Scientist: The target is a FaeA-like family protein from Salmonella enterica: MTSEQADIRRPEAGNIVAFMRTRVAAEGPVVFRSREIADATGLTIYQVHFWLMSLRTAGVVEKVNAGRGRPGVWVLK

The starting antibody Fv, with heavy (HC) and light (LC) chains each numbered sequentially, is: VH: QVQLVQSGAEVKKPGASVKVSCKAFGYTFTDYFMHWVRQAPGQGLEWVGWIMPDDGFARYAQKFQGRVTMTRDTSISTAYMELSRLRSDDTAVYYCARPSMESPDPIGSWGQGTMVTVSS VL: DIQMTQSPSSVSASVGDRVTIACQASQYIYYDLNWYQQRPGKAPQLLIYAASRLHSGVPSRFSGSGSGTDFTLTINSLQPEDFATYYCQQGDTGILTFGGGTKLEIK

This is the structural model for those sequences.
């Protein structure tokens, strides 16, 4: 059953996307860890994870397996 | 389907520690935070803290800071909550709980609860 | 940080009645408010999220409203299975805060 998607127009989601887009514009395709997004946006790690999951559901980002036993990383789509 | 299965009831004396486990089924364990929420008999719900299984980082309610430790073992999809220096008012049912990741991130799934009784 | 004040603490009602339960946040939380139902001896279950959206499988006699700081849960045409305790909750920053609960009892 599909849950209703979080409202990604909220400032928190926008701040994450803006940070990711700025990095990609400057450095090309890069991967992101949740902690570096939290540091850059001033959001808590809980908020960052929540909004990244919501952005993934919306098709804006993707979680990529970083290897067995390692935290996943995020990429802008 | 999501299922959270907790360890059995515990009886402890004041001053002891208790470690409750929560095994997750039916989803990618490292994708979701795990909350711990307790409920003393006849009382309301009280948040204890959360752990992010992906990296093991945890955050605790101020009331429990210094007495609670949350850990996990990702190889068996299991979260743990350890509470030390127990006292009688720690007697409660302890729930593990997973968010649904909907806005505003409600709790979508609860474990069956683990009764922890602290008595002399 | 955020406190949730829930009222009333208990209410007695009859099958078929309409019941309204209030929840107030100590600061602005947009629509980031959830409602849970807890039957005796059971874990809580999600009822409403985002202030007004029904969780899957929840009967349409349940409704939620409000935004910002003032929220309500309404149960229309109360059924025997609705006699339970109801909690509001927010967790915008990851710190989960529950209201004190409202026990709905049969009159």
């Amino acid at each position: 059953m599909t849950s209703e998607q979080a409202d990604i127009r909220r400032p928190e989601a926008g701040n994450i996307v803006a940070f990711m887009r700025t990095r990609v514009a400057a450095e090309g395709p890069v991967v992101f860890r949740s902690r570096e997004i939290a540091d850059a946006t001033g959001l808590t790690i809980y908020q960052v994870h929540f909004w990244l999951m919501s952005l993934r559901t919306a098709g804006v980002v993707e979680k990529v397996n970083a290897g067995r036993g390692r935290p996943g990383v995020w990429v802008l789509k | 389907q999501v299922q959270l299965v907790q360890s059995g009831a515990e009886v402890k004396k004041p001053g002891a520690s208790v470690k409750v486990s929560c095994k997750a089924f039916g989803y990618t364990f490292t994708d979701y935070f795990m909350h711990w929420v307790r409920q003393a008999p006849g009382q309301g719900l009280e948040w204890v803290g959360w752990i992010m299984p992906d990296d093991g980082f945890a955050r605790y309610a101020q009331k429990f800071q210094g007495r609670v430790t949350m850990t996990r073992d990702t190889s068996i999809s299991t979260a743990y909550m350890e509470l030390s220096r127990l006292r009688s008012d720690d007697t409660a049912v302890y729930y593990c709980a997973r968010p649904s990741m909907e806005s505003p991130d409600p709790i979508g799934s609860w474990g069956q609860g683990t009764m922890v009784t602290v008595s002399s | 940080d955020i406190q949730m004040t829930q009222s009333p603490s208990s209410v007695s009602a009859s099958v078929g009645d309409r019941v309204t339960i209030a929840c107030q946040a100590s600061q602005y939380i947009y629509y980031d408010l959830n409602w849970y139902q807890q039957r005796p001896g059971k874990a809580p279950q999600l009822l409403i999220y985002a202030a007004s959206r029904l969780h899957s499988g929840v009967p349409s006699r349940f409704s939620g409203s409000g935004s910002g700081t003032d929220f309500t849960l309404t149960i229309n045409s109360l059924q025997p299975e609705d006699f339970a305790t109801y909690y509001c909750q927010q967790g915008d920053t990851g710190i989960l805060t529950f209201g004190g609960g409202t026990k709905l009892e049969i009159k």

Colleague: All structures and binding effects here are computed, not measured, and may be mistaken.

Scientist: What does HC F33D + LC Y31R do to the interaction?

Colleague: It is predicted to loosen it. HC F33 in CDR-H1 rests against target Y46 and H49, while LC Y31 has no stable contact. The mutant cannot be placed confidently. Losing aromatic packing is a plausible cause, but neither mutation is tested alone.

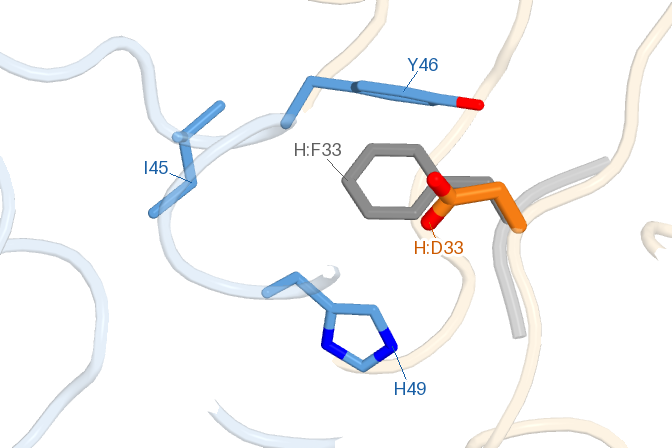
HC F33D overlaid on the earlier pose near target I45, Y46 and H49, with the old side chain gray, the new orange and the target blue. These views use one predicted model apiece and draw its polar contacts as dashes; the discussion ignores those that don't recur across predictions.

Scientist: Does HC E102D make the binder less sticky?

Colleague: Yes, less sticky in the prediction. This CDR-H3 glutamate touches target S3. Aspartate keeps the charge but may be too short, though there is no reliable pose to check.

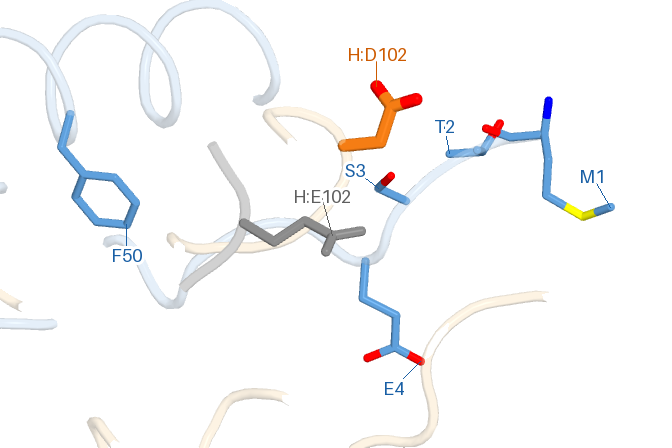
HC E102D on the earlier pose, near target S3, E4 and F50.

Scientist: Does LC G91M weaken binding?

Colleague: Yes, it is expected to. The CDR-L3 glycine only grazes target Y46. Methionine's placement is uncertain; its bulk may crowd the loop.

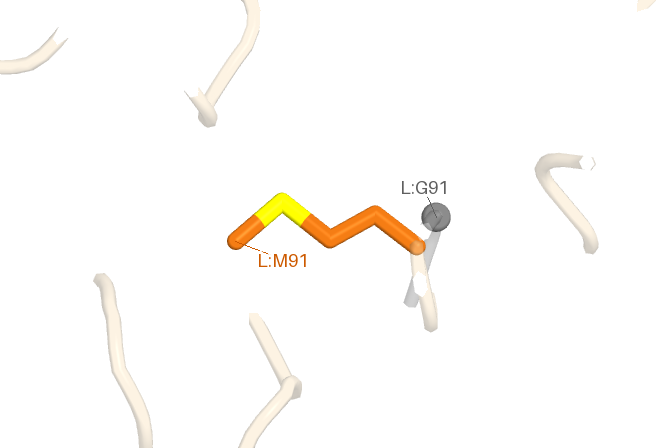
LC G91M on the earlier pose, with no target residue close enough to draw.

Scientist: What happens to binding with HC F57Y?

Colleague: Predicted binding deteriorates. This CDR-H2 ring lies against target R35 and I45. An added hydroxyl may be awkward to bury there, but the mutant's geometry is unresolved.

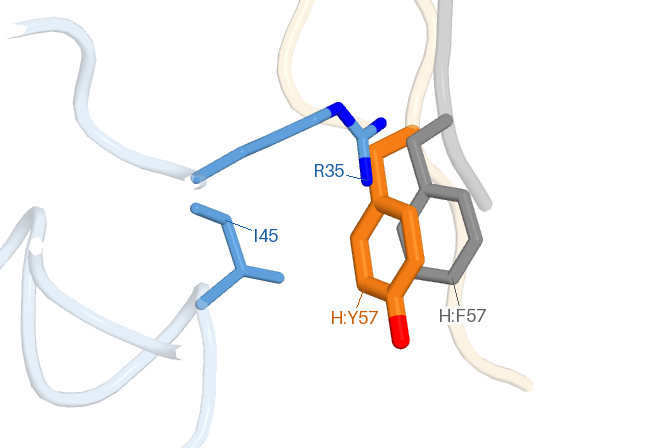
HC F57Y on the earlier pose, beside target R35 and I45.

Scientist: Judge HC S103V: does binding drop?

Colleague: Yes, modelled binding drops. The small CDR-H3 serine sits against target A6. Branched, nonpolar valine yields no dependable pose, perhaps because space is tight.

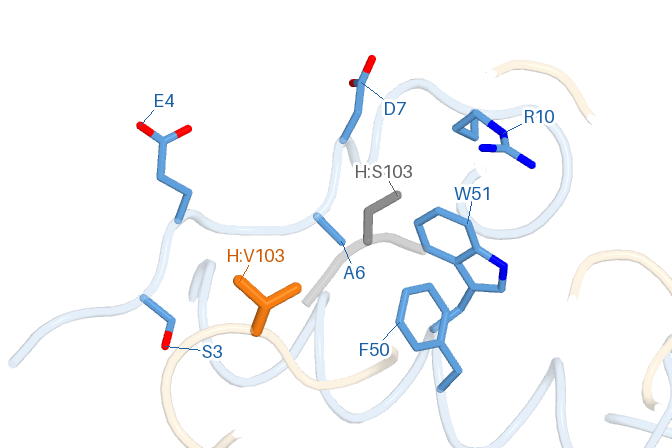
HC S103V on the earlier pose, with target residues including A6, F50 and W51.

Scientist: What happens to affinity with HC P99V?

Colleague: Computed affinity falls, and the pose is uncertain. The proline only brushes target Y46, so its value may lie in holding CDR-H3 in shape.

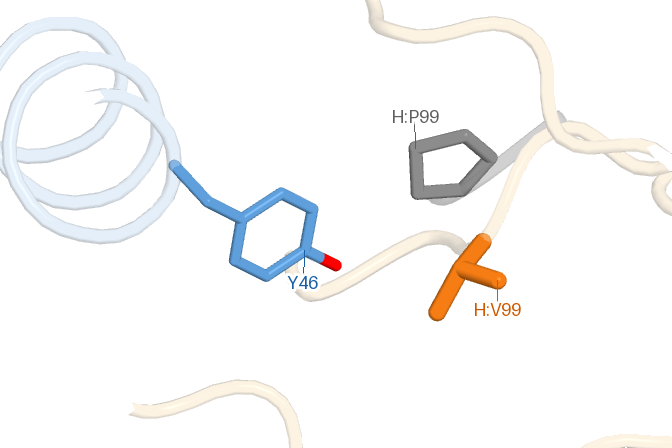
HC P99V beside target Y46.

Scientist: Say what HC W50Y does to the interaction.

Colleague: It tightens the predicted interaction, and this mutant becomes the running best. The CDR-H2 tryptophan contacts target I45 and Y46, whereas tyrosine keeps only Y46. The smaller ring may fit more comfortably, though the contacts alone don't explain the gain.

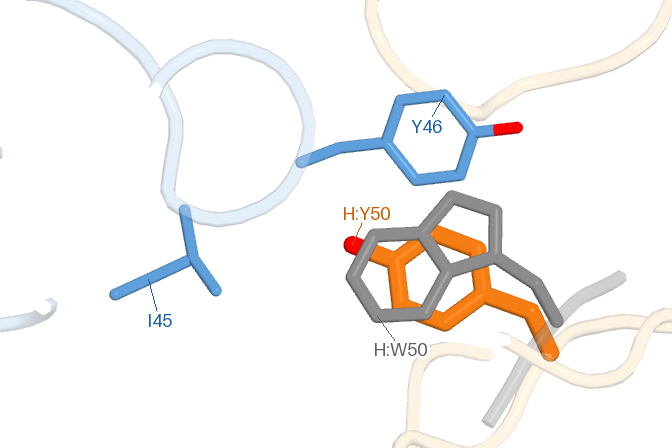
HC W50Y beside target I45 and Y46.

Scientist: Is that design less sticky with LC L96F added?

Colleague: Yes, by prediction. The CDR-L3 leucine has no consistent target contact, and the phenylalanine mutant has no trustworthy pose, so the cause is unclear.

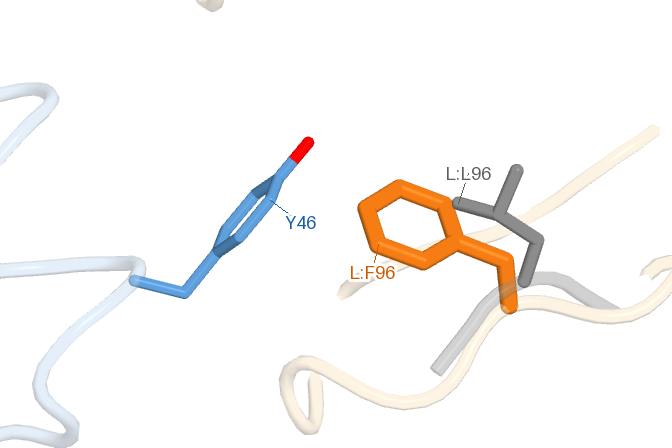
LC L96F on the earlier pose, near target Y46.

Scientist: Does LC T93D weaken binding?

Colleague: Yes, predicted binding is much weaker. This CDR-L3 threonine leans on target T44. Aspartate may spoil that packing by introducing a charge that prefers water, although its position is unsettled.

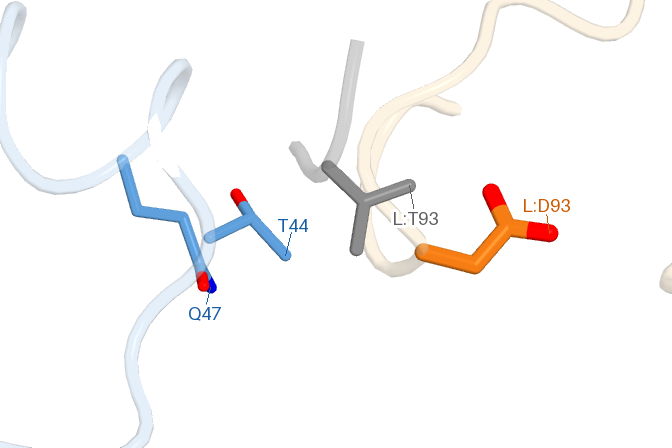
LC T93D on the earlier pose, near target T44 and Q47.

Scientist: What happens when the binder carries HC D105F?

Colleague: Modelled binding improves, so it joins HC W50Y in the running best. The CDR-H3 aspartate touches target F50, while phenylalanine reaches Y46, F50 and W51. That aromatic patch probably suits a ring better than a charge. The pose also shifts: HC F33 and P99 meet target F50, and HC S103 meets target W51, while HC T30 loses its backbone hydrogen bond to target K63.

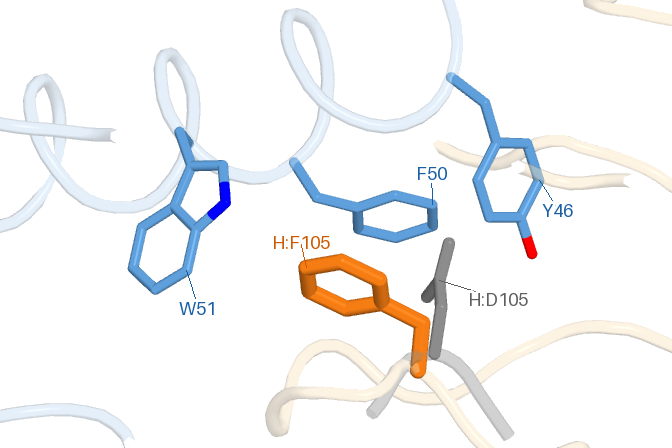
HC D105F among target Y46, F50 and W51.

Scientist: Judge LC D92L + LC T93H: does binding drop?

Colleague: Yes, it drops sharply in the prediction, leaving no convincing pose. In CDR-L3, D92 hydrogen-bonds to target Q47 despite the like charge of target E12 nearby, and T93 makes a backbone hydrogen bond to target T44. Disturbing these bonds may outweigh any relief from repulsion, but the blame cannot be divided.

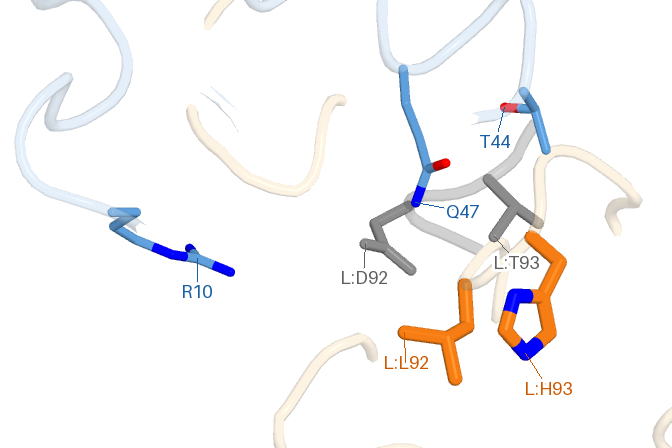
LC D92L + LC T93H near target R10, T44 and Q47.

Scientist: What happens to affinity with HC T30E?

Colleague: Computed affinity holds about steady, and the running best stays. This CDR-H1 threonine now only skims target K63, and glutamate finds no lasting partner, so little seems lost or gained.

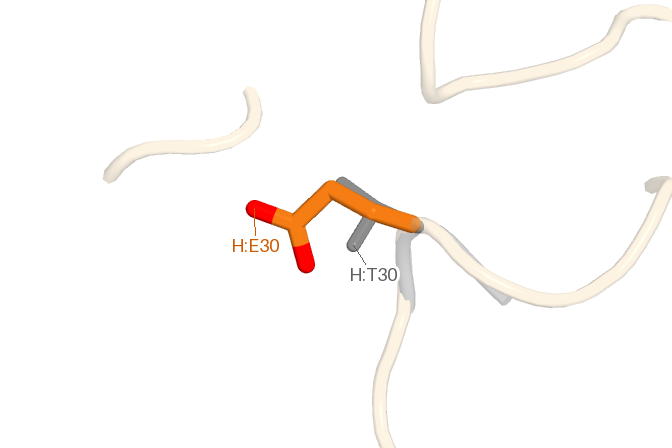
HC T30E, with no target residue within drawing range.

Scientist: What does LC Y30E + LC L96F do to the interaction?

Colleague: It is predicted to tighten it greatly, and both mutations carry forward. In CDR-L1, Y30 brushes target R10, while E30 has no stable contact. LC F96 packs against target Y46, which leucine did not engage.

The pose shifts, restoring the bond between HC T30 and target K63. HC P104 takes over packing on target F50 and W51 from HC F33, P99 and S103. Since LC L96F alone fared worse earlier, the ring may depend on LC Y30E or HC F105; neither new mutation earns sole credit.

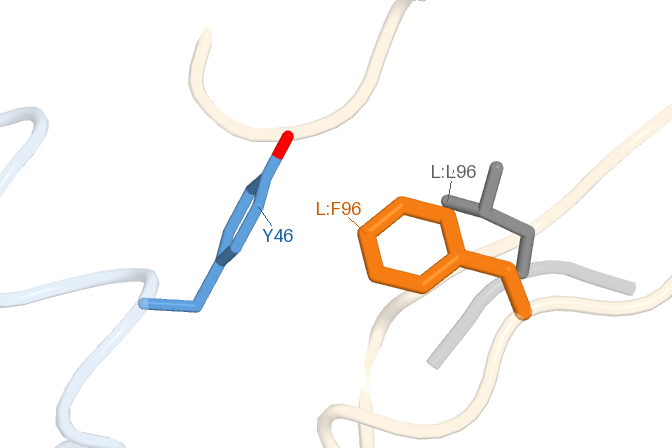
LC L96F beside target Y46.

Scientist: With HC M101D + LC H55Q, does the binder become less sticky?

Colleague: Yes, far less sticky, as modelled. HC M101 in CDR-H3 contacts target E4, F50 and M53; aspartate touches only E4 and Q5. LC position 55, in CDR-L2, has no steady contact either way. The binder shifts, picking up some packing but losing the HC T30 and D31 bonds to target K63. Trading hydrophobic contact for a charge beside an acid plausibly hurts, though LC H55Q may contribute.

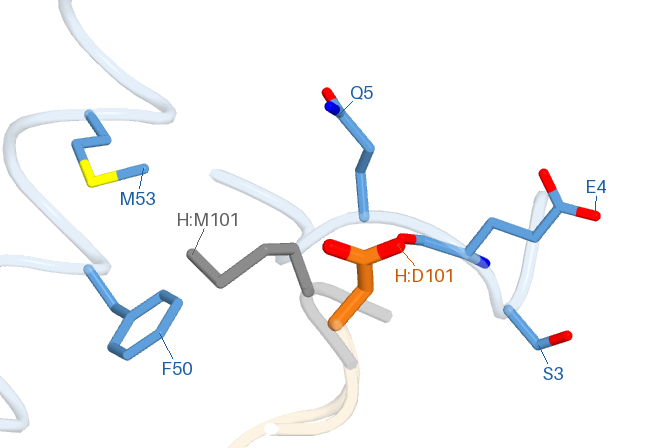
HC M101D near target E4, Q5, F50 and M53.

Scientist: Does HC F33W + HC P104M weaken binding?

Colleague: Yes, the predicted loss is large. Tryptophan keeps the CDR-H1 contacts with target I45, Y46 and H49. In CDR-H3, methionine keeps target F50, swaps W51 for M53 and adds a backbone hydrogen bond to Y46. Meanwhile, target E4 loses its salt bridge with HC R98 and its packing with HC M101. Extra bulk or lost proline rigidity could be responsible.

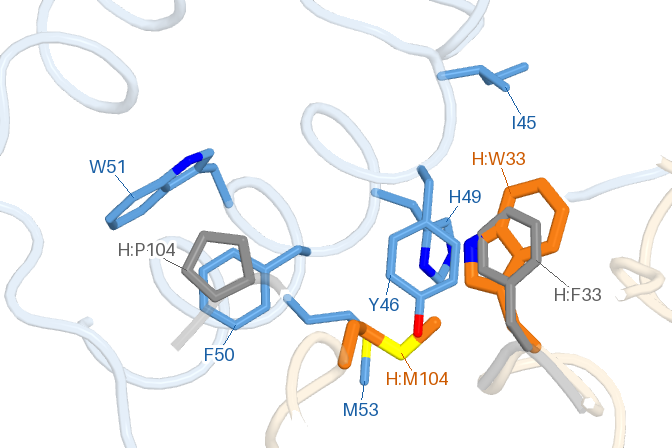
HC F33W + HC P104M near target I45, Y46, H49, F50, W51 and M53.

Scientist: Which design is best overall?

Colleague: HC W50Y + HC D105F + LC Y30E + LC L96F is predicted to bind far better than the start, with moderate confidence in its interface: VH: QVQLVQSGAEVKKPGASVKVSCKAFGYTFTDYFMHWVRQAPGQGLEWVGYIMPDDGFARYAQKFQGRVTMTRDTSISTAYMELSRLRSDDTAVYYCARPSMESPFPIGSWGQGTMVTVSS VL: DIQMTQSPSSVSASVGDRVTIACQASQYIEYDLNWYQQRPGKAPQLLIYAASRLHSGVPSRFSGSGSGTDFTLTINSLQPEDFATYYCQQGDTGIFTFGGGTKLEIK

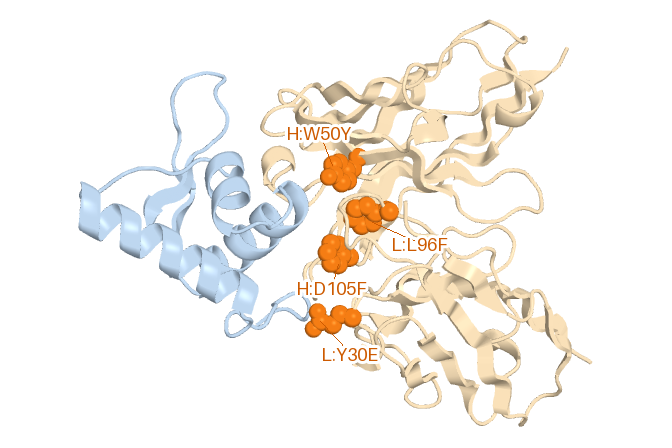
The final complex, with the target pale blue, the binder pale orange and side chains differing from the start as orange spheres.

Scientist: What does this target want from a binder?

Colleague: The predictions favor rings around target Y46: HC F33, Y50 and F105, hydrogen-bonding HC H35 and, in this combination, LC F96. Nonpolar HC M101 and P104 cover target F50, W51 and M53.

Charge pairs complete the site: HC D31 with target R56 and K63, HC D54 with target K63, and HC R98 with target E4. LC Y31 hydrogen-bonds to target R10.

The predictions disfavor aspartate at HC 102 or LC 93, tyrosine at HC 57, valine at HC 99 or 103, and methionine at LC 91. Less certainly, paired mutations argue against acids at HC 33 or 101, more bulk at HC 33 and 104, and replacing LC D92 and T93 together.